The target is a putative restriction endonuclease domain-containing protein from Gammaproteobacteria.

Target sequence: MIALLLIEVADSSYRYDQKTKIPLYARHSIAEVWLFDLTHQSVEVYNAPQPSGYSQRQIARAGQQLSPRLLPKVVVNLTELFEP

Starting antibody Fv, with heavy (HC) and light (LC) chains each numbered sequentially: VH: EVQLQESGPSLVKPSQTLSLTCSVTGDTKRLLYLSWIRKFPGNKLEYMGYINFFGLAQYHPSLKSRISITRDTSKNQYYLQLNSVTTEDTATYYCASTDLRVWGAGTTVTVSS VL: DIVLTQSPATLSVTPGDSVSLSCRASQSVFSYLHWYQQKSHESPRLLIKYASTLVSGIPSRFSGSGSGTDFTLSINSVETEDFGMYFCQQSLLRPWTFGGGTKLEIK

Predicted complex (target, then binder):
């Protein structure tokens, strides 16, 4: 089975997605989830799913860089991503 | 906002590969994933799959053995390949942006001998 | 797969009537249910996101309600440009699925 890297995008649904989709994805063993918050220009990255939720969570904003755990050589520049 | 336009053949023979292109213009930096959807005769819609901005694709389970979604970021183009088509693949094919917010105009593909 | 069942299949009305279109999910989708309009020879257009949030630019005569398994799209005082197909779509679980549609047609 190929592990999934999912991207969720929220503009007005951010807290709802945190409470609903993120726990659901952990229960379905989705390996890595990126939750973009378009209002506050940030991303939360969830890793290490368990039945009770993801055991790893990090948050990043414009001015920072992140790499997916599943694609460690890929560097995402958050300033460019959120730039108009 | 982004603009999307599908292109490709309107007629494909059974057992051949259907190849479509979605060309994207406008604010492409906000395109976090690109989806392909098709509408069958009779107005049934099917979400075929998507490719995210990392280049990772996911597919509808019923198509998984025959479908490929890829992209060329330097050209802002996204590609759909569907192998071994039958007449049941006759449909209008759409690409759509993040959260299905913006859709292309659609391209009708007929699979016929 | 989460099955979305739309009813009725066809709704014949006169402009000025108010109507309600139903979408029922085979399991709870919470509020991850969206409504699209598709007129003849056009692409689908997003009307309502997350069950009840009206998309910017969509006329206020459109509204959505419901959560869980039962959802309704309401059109208050149908206008001639509203005739066409209406689809619901769930985004809770992949594969994302669409309902079979409701055709809104002139009586």
């Amino acid at each position: 089975m190929i592990a999934l890297l999912l991207i969720e995008v929220a503009d007005s649904s951010y807290r709802y997605d945190q409470k609903t989709k993120i726990p659901l994805y952990a229960r379905h063993s989705i390996a890595e989830v990126w939750l973009f918050d378009l209002t506050h220009q940030s991303v939360e990255v969830y890793n290490a799913p368990q039945p009770s939720g993801y055991s790893q969570r990090q948050i990043a904003r414009a001015g920072q860089q992140l790499s997916p755990r599943l694609l460690p050589k890929v560097v995402v520049n958050l300033t460019e991503l959120f730039e108009p | 906002e982004v603009q999307l336009q599908e292109s490709g053949p309107s007629l494909v023979k059974p057992s051949q590969t259907l190849s479509l292109t979605c060309s994207v213009t406008g604010d492409t930096k906000r395109l976090l994933y690109l989806s392909w959807i098709r509408k069958f005769p009779g107005n049934k819609l099917e979400y075929m799959g998507y490719i995210n901005f990392f280049g990772l694709a996911q597919y509808h389970p019923s198509l998984k053995s025959r479908i490929s979604i890829t992209r060329d970021t330097s050209k802002n183009q996204y590609y759909l390949q569907l192998n071994s088509v039958t007449t049941e693949d006759t449909a209008t094919y759409y690409c759509a942006s993040t959260d299905l917010r913006v859709w292309g105009a659609g391209t009708t593909v007929t699979v016929s001998s | 797969d989460i099955v979305l069942t739309q009813s009725p299949a066809t709704l014949s009305v006169t402009p000025g009537d108010s109507v309600s279109l139903s979408c029922r999910a085979s399991q709870s989708v919470f509020s991850y249910l969206h409504w699209y309009q598709q007129k003849s020879h056009e692409s689908p257009r997003l009307l309502i996101k997350y069950a009840s949030t009206l998309v910017s630019g969509i006329p206020s005569r459109f509204s959505g309600s419901g959560s869980g398994t039962d959802f309704t799209l309401s059109i208050n005082s149908v206008e001639t440009e509203d005739f066409g197909m209406y689809f619901c779509q769930q985004s809770l679980l992949r594969p994302w699925t669409f309902g079979g549609g409701t055709k809104l047609e002139i009586k």

All structures and changes in binding described here are computer predictions, not measurements.

## Step 1: HC Phe54Tyr

What does adding a hydroxyl to this CDR-H2 ring do?

Prediction: HC Phe54Tyr ranks far worse than the starting design, which remains the template. Phenylalanine sits among target Leu5, Ile7, Trp34, Pro68, Leu71, Val74 and Val76. The tyrosine variant cannot be placed reliably, perhaps because this greasy pocket accommodates a hydroxyl poorly.

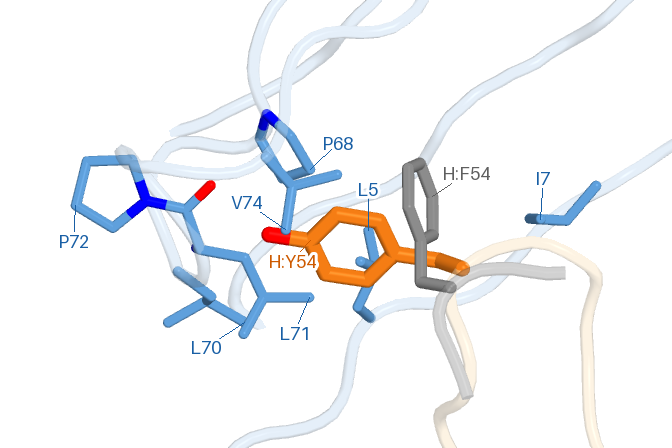
HC Phe54Tyr overlaid on the earlier pose, with the old side chain gray, the new one orange and target residues, including Leu5, Ile7 and Leu71, blue. These views use one predicted model apiece and draw its polar contacts as dashes; a bond that most other predictions lack is treated as absent in the text.

## Step 2: LC Tyr32Phe

What happens when this CDR-L1 tyrosine loses its hydroxyl?

Prediction: LC Tyr32Phe ranks about the same and is not kept. Tyrosine lies against target Tyr16, Thr20 and Lys21 and hydrogen-bonds to Asp17; phenylalanine meets Thr20, Lys21 and Leu24 on the same helix. The hydroxyl seems dispensable, although the binding pose also changes.

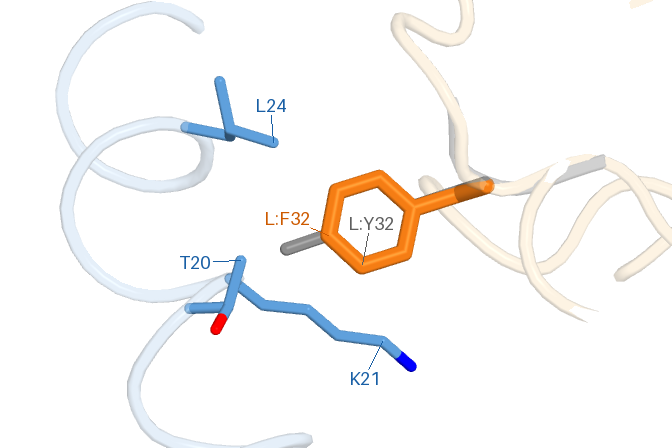
LC Tyr32Phe with target Thr20, Lys21 and Leu24, the old binder overlaid on the new pose.

## Step 3: LC Ser91Arg

How does a long, positive side chain fare here in CDR-L3?

Prediction: The ranking hardly moves with LC Ser91Arg, so serine stays. Both residues hydrogen-bond to target Lys21 through their own backbone, which probably explains why the side chain matters little.

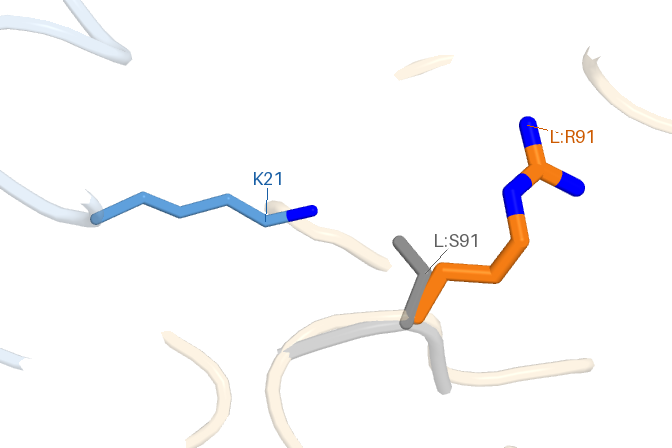
LC Ser91Arg beside target Lys21.

## Step 4: HC Phe54Trp

What about a larger aromatic ring at HC position 54?

Prediction: HC Phe54Trp is expected to hurt greatly and is dropped. No dependable pose emerges. The pocket around target Leu5, Ile7 and Trp34 that holds phenylalanine may be too tight for a double ring.

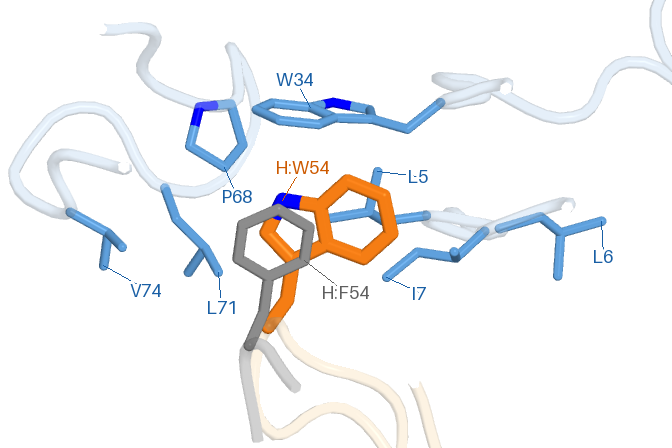
HC Phe54Trp overlaid on the earlier pose, near target Leu5, Ile7, Trp34 and Leu71.

## Step 5: HC Asp99Asn

What follows when this CDR-H3 acid becomes an amide?

Prediction: HC Asp99Asn ranks better and becomes the template. Aspartate only grazes target Val9, whereas asparagine hydrogen-bonds to that strand residue's backbone. LC Lys49 also gains packing against target Asp11. The likely advantage is that an amide can donate a hydrogen bond, which a carboxylate cannot.

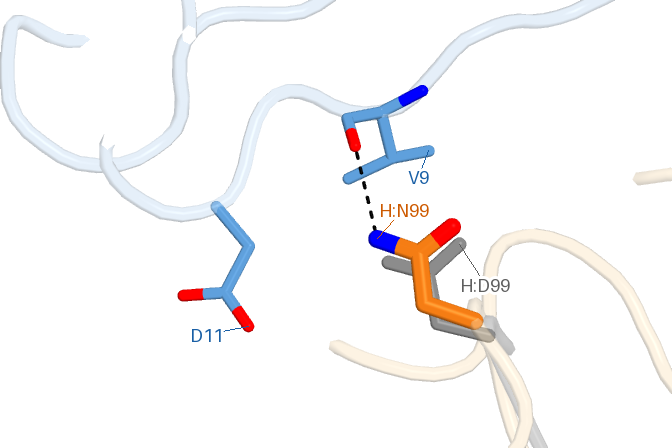
HC Asp99Asn with target Val9 and Asp11.

## Step 6: HC Phe53Leu

How does leucine compare with the ring at HC position 53?

Prediction: HC Phe53Leu comes out about level, leaving the template unchanged. Phenylalanine touches target Val76 and Leu81, while leucine reaches Ile7 instead, and HC Gln58 gains a hydrogen bond to the target Leu5 backbone. The new contacts may offset the lost ones.

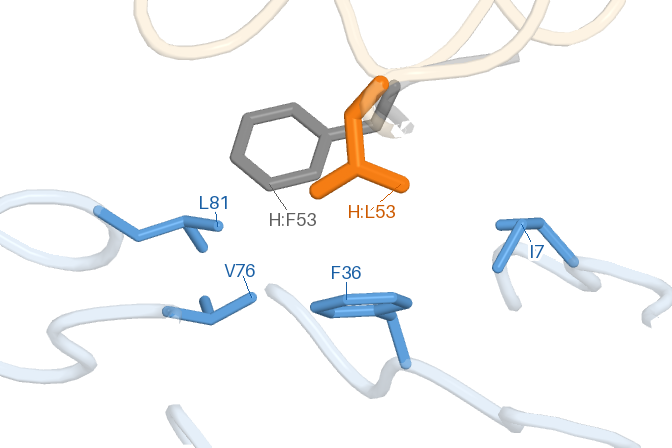
HC Phe53Leu among target Ile7, Phe36, Val76 and Leu81.

## Step 7: LC Tyr32Arg

What is the effect of a positive charge at LC position 32?

Prediction: With LC Tyr32Arg the design ranks far worse, so tyrosine stays. Its ring rests along target Tyr16, Asp17, Thr20 and Lys21, while the arginine variant has no trustworthy placement. Arginine could in principle pair with target Asp17, but aromatic packing appears to matter more.

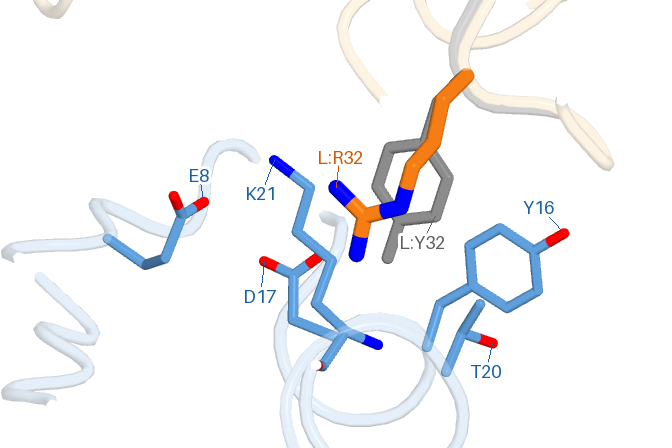
LC Tyr32Arg overlaid on the earlier pose, near target Tyr16, Asp17, Thr20 and Lys21.

## Step 8: HC Asn99Val

What if HC position 99 becomes nonpolar?

Prediction: HC Asn99Val is expected to hurt and is set aside. Valine leans on target Val9 but gives up the hydrogen bond to its backbone, and LC Lys49 loses its packing against target Asp11. Nonpolar contact seems a poor substitute for that bond.

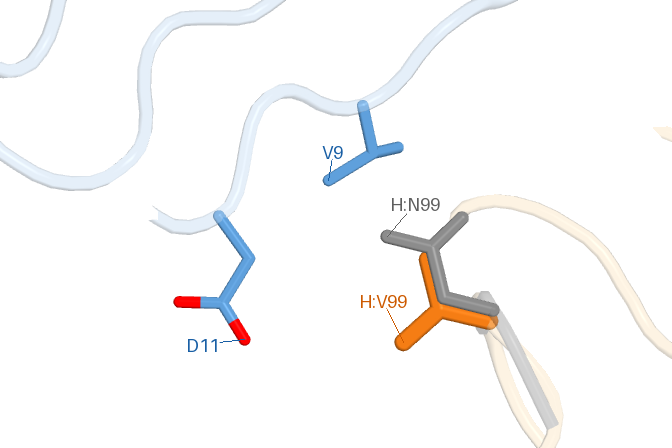
HC Asn99Val with target Val9 and Asp11.

## Step 9: HC Asn52Pro

How does CDR-H2 respond to a proline?

Prediction: HC Asn52Pro is expected to help and is carried forward. Asparagine rests against target Ile7, which proline only brushes. Elsewhere, HC Leu32 gains target Leu38 and Leu81, and HC Tyr33 gains target Val9, while HC Phe54 loses target Pro68, Leu71 and Val74. Proline restricts the backbone, so the benefit may come indirectly from reseating the loops.

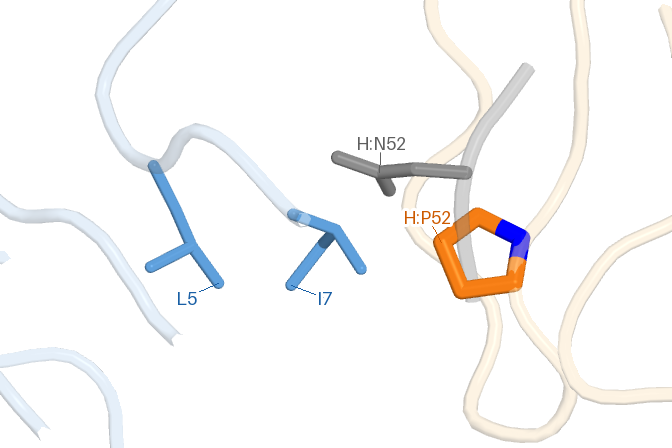
HC Asn52Pro beside target Leu5 and Ile7.

## Step 10: HC Asn99Asp

With proline in place, what does returning to aspartate do?

Prediction: HC Asn99Asp ranks far worse, and asparagine is retained. The hydrogen bond to the target Val9 backbone disappears. So do the HC Leu56 contact with target Val74, the HC Gln58 bond to the target Leu5 backbone and the LC Lys49 salt bridge to target Asp11. This again suggests that the position needs a donor.

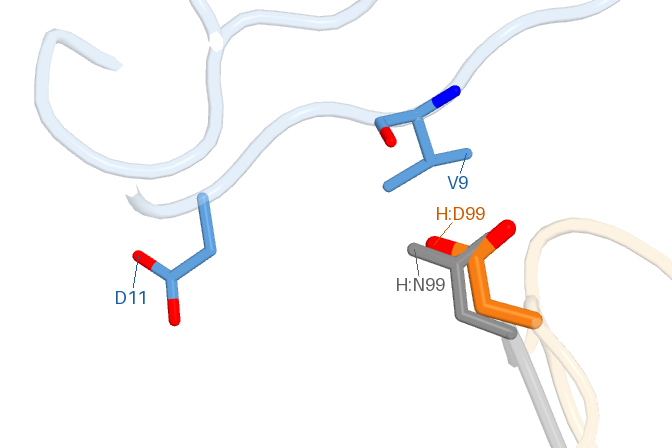
HC Asn99Asp with target Val9 and Asp11.

## Step 11: HC Tyr33Met

What comes of trading this CDR-H1 ring for a flexible chain?

Prediction: HC Tyr33Met makes little difference and is not adopted. Methionine keeps tyrosine's contact with target Val9 and adds Ile7, but HC Gln58 loses its bond to the target Leu5 backbone. Either side chain seems adequate against this nonpolar patch.

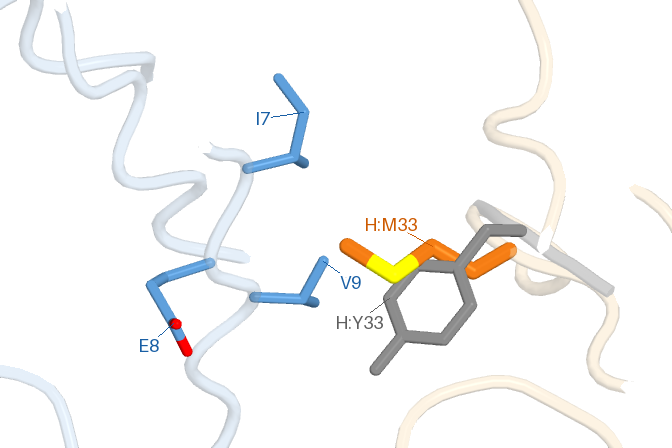
HC Tyr33Met along target Ile7, Glu8 and Val9.

## Step 12: HC Leu56Gly

What happens without a side chain at HC position 56?

Prediction: HC Leu56Gly ranks worse, so leucine stays. Leucine covers target Leu71 and Val74, whereas glycine makes no lasting contact. HC Phe53 also loses target Phe36, and LC Arg94 its salt bridge to target Glu8. New contacts from HC Pro52 to target Ile7 and HC Phe54 to target Val74 apparently fail to compensate.

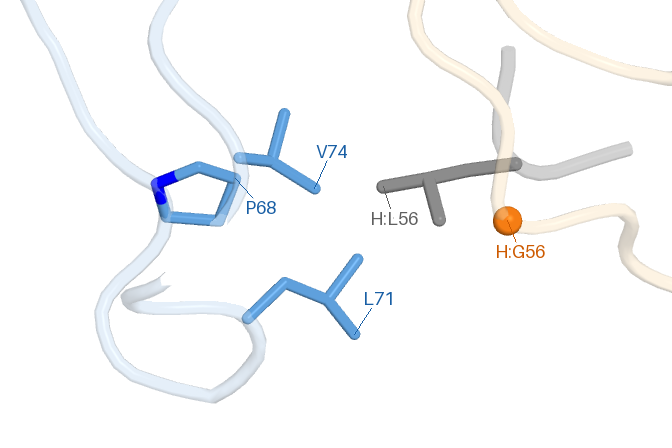
HC Leu56Gly near target Pro68, Leu71 and Val74.

## Step 13: HC Thr98Phe

How does extra bulk in CDR-H3 fare?

Prediction: HC Thr98Phe is roughly neutral, and the template keeps threonine. Both residues touch target Val9, and the ring also reaches Leu38. Target Asp11 switches its salt bridge from LC Lys49 to HC Arg101, which looks like an even exchange.

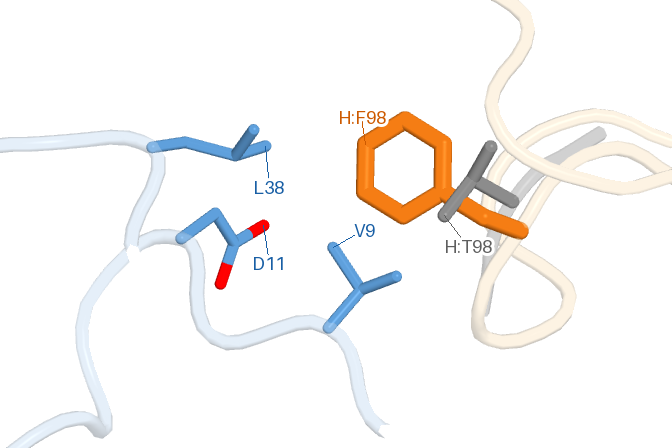
HC Thr98Phe with target Val9, Asp11 and Leu38.

## Step 14: LC Tyr32Lys

What does lysine do at LC position 32?

Prediction: LC Tyr32Lys is expected to hurt badly and is discarded. In this template, tyrosine lies along the target helix and hydrogen-bonds to the Tyr16 and Asp17 backbones and the Asp17 side chain. The lysine variant yields no reliable pose. As with arginine, a flexible, charged chain seems unable to replace the ring.

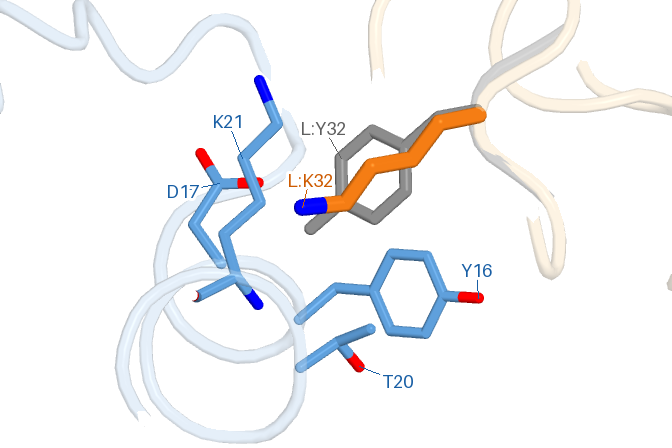
LC Tyr32Lys overlaid on the earlier pose, near target Tyr16, Asp17, Thr20 and Lys21.

## Step 15: LC Ser91Gly

What if LC position 91 is pared down to glycine?

Prediction: No real change follows from LC Ser91Gly, and serine remains. The binder's backbone still bonds to target Lys21, and HC Pro52 picks up target Ile7. Like the arginine swap, this points to a position that works through its main chain.

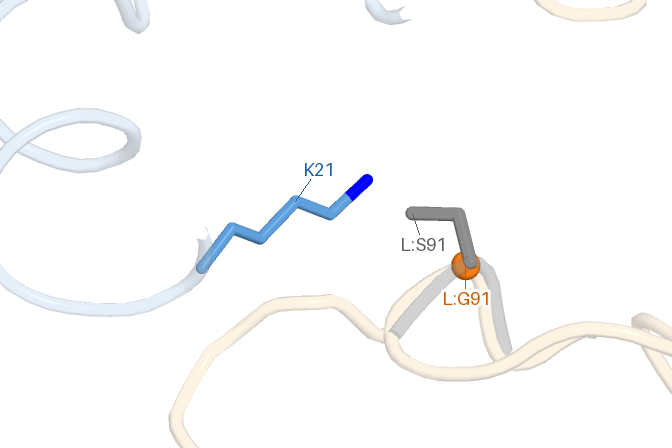
LC Ser91Gly beside target Lys21.

## Step 16: HC Phe54Asp

How does a small acid fare at HC position 54?

Prediction: HC Phe54Asp ranks far worse and is not kept. Phenylalanine now nestles against target Leu5, Ile7, Trp34 and Val76, while the aspartate variant's placement is uncertain. Losing the ring and burying a charge among these residues would probably both be costly.

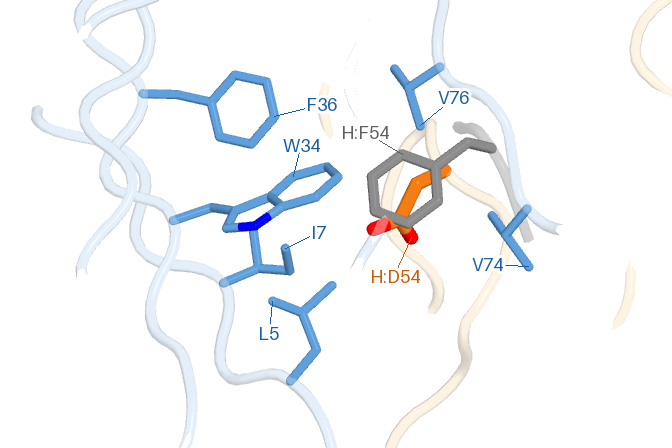
HC Phe54Asp overlaid on the earlier pose, near target Leu5, Ile7, Trp34 and Val76.

## Step 17: LC Arg94Tyr

What results from exchanging this CDR-L3 charge for a ring?

Prediction: LC Arg94Tyr is expected to hurt, so arginine stays. Arginine touches target Leu6, hydrogen-bonds to the Ile7 backbone and forms a salt bridge with Glu8. Tyrosine keeps only the Leu6 contact, suggesting that the polar links to this strand are what count.

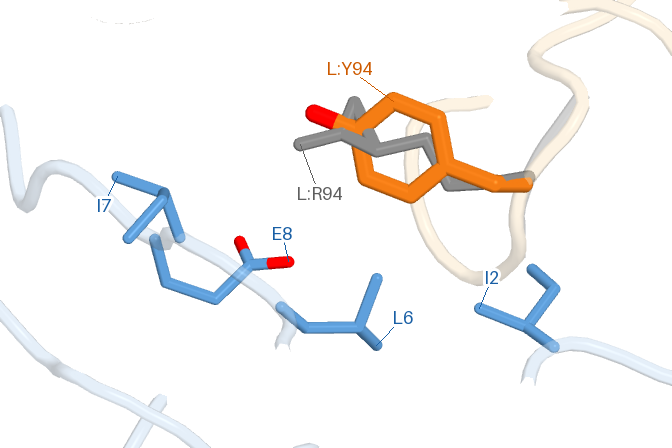
LC Arg94Tyr with target Leu6, Ile7 and Glu8.

## The resulting design

The best design carries HC Asn52Pro + HC Asp99Asn. It ranks far better than the start, and its interface is predicted with moderate confidence.

Final sequence: VH: EVQLQESGPSLVKPSQTLSLTCSVTGDTKRLLYLSWIRKFPGNKLEYMGYIPFFGLAQYHPSLKSRISITRDTSKNQYYLQLNSVTTEDTATYYCASTNLRVWGAGTTVTVSS VL: DIVLTQSPATLSVTPGDSVSLSCRASQSVFSYLHWYQQKSHESPRLLIKYASTLVSGIPSRFSGSGSGTDFTLSINSVETEDFGMYFCQQSLLRPWTFGGGTKLEIK

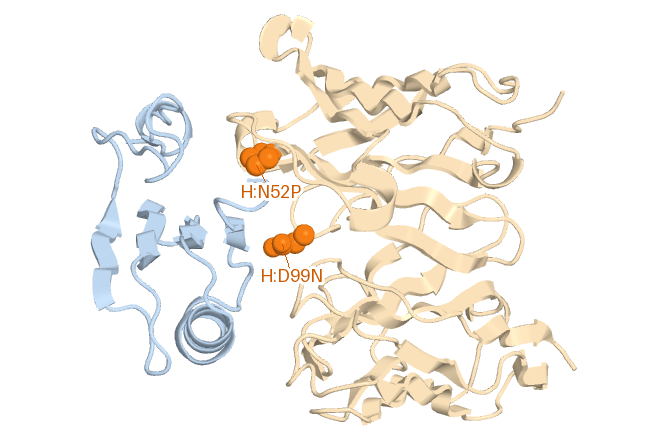
The whole final complex, with the target pale blue, the binder pale orange and the side chains from HC Asn52Pro + HC Asp99Asn as orange spheres.

## What this target wants

The predictions favor phenylalanine at HC position 54, in the pocket of target Leu5, Ile7, Trp34 and Val76, with HC Leu56 covering target Leu71 and Val74. Proline is preferred to asparagine at HC position 52, possibly for loop shape. Against the target helix around Tyr16 and Lys21, they favor an aromatic ring at LC position 32, either tyrosine or phenylalanine.

Along the target strand, they favor specific polar partners: HC Asn99 for the target Val9 backbone, and LC Arg94 for the target Ile7 backbone and Glu8 charge. HC positions 33, 53 and 98 accept the nonpolar swaps tried, and LC position 91 tolerates both large and small residues, all without clear predicted gain.

The predictions argue against tyrosine, tryptophan or aspartate at HC position 54, glycine at HC position 56, aspartate or valine at HC position 99, a positive charge at LC position 32 and tyrosine at LC position 94.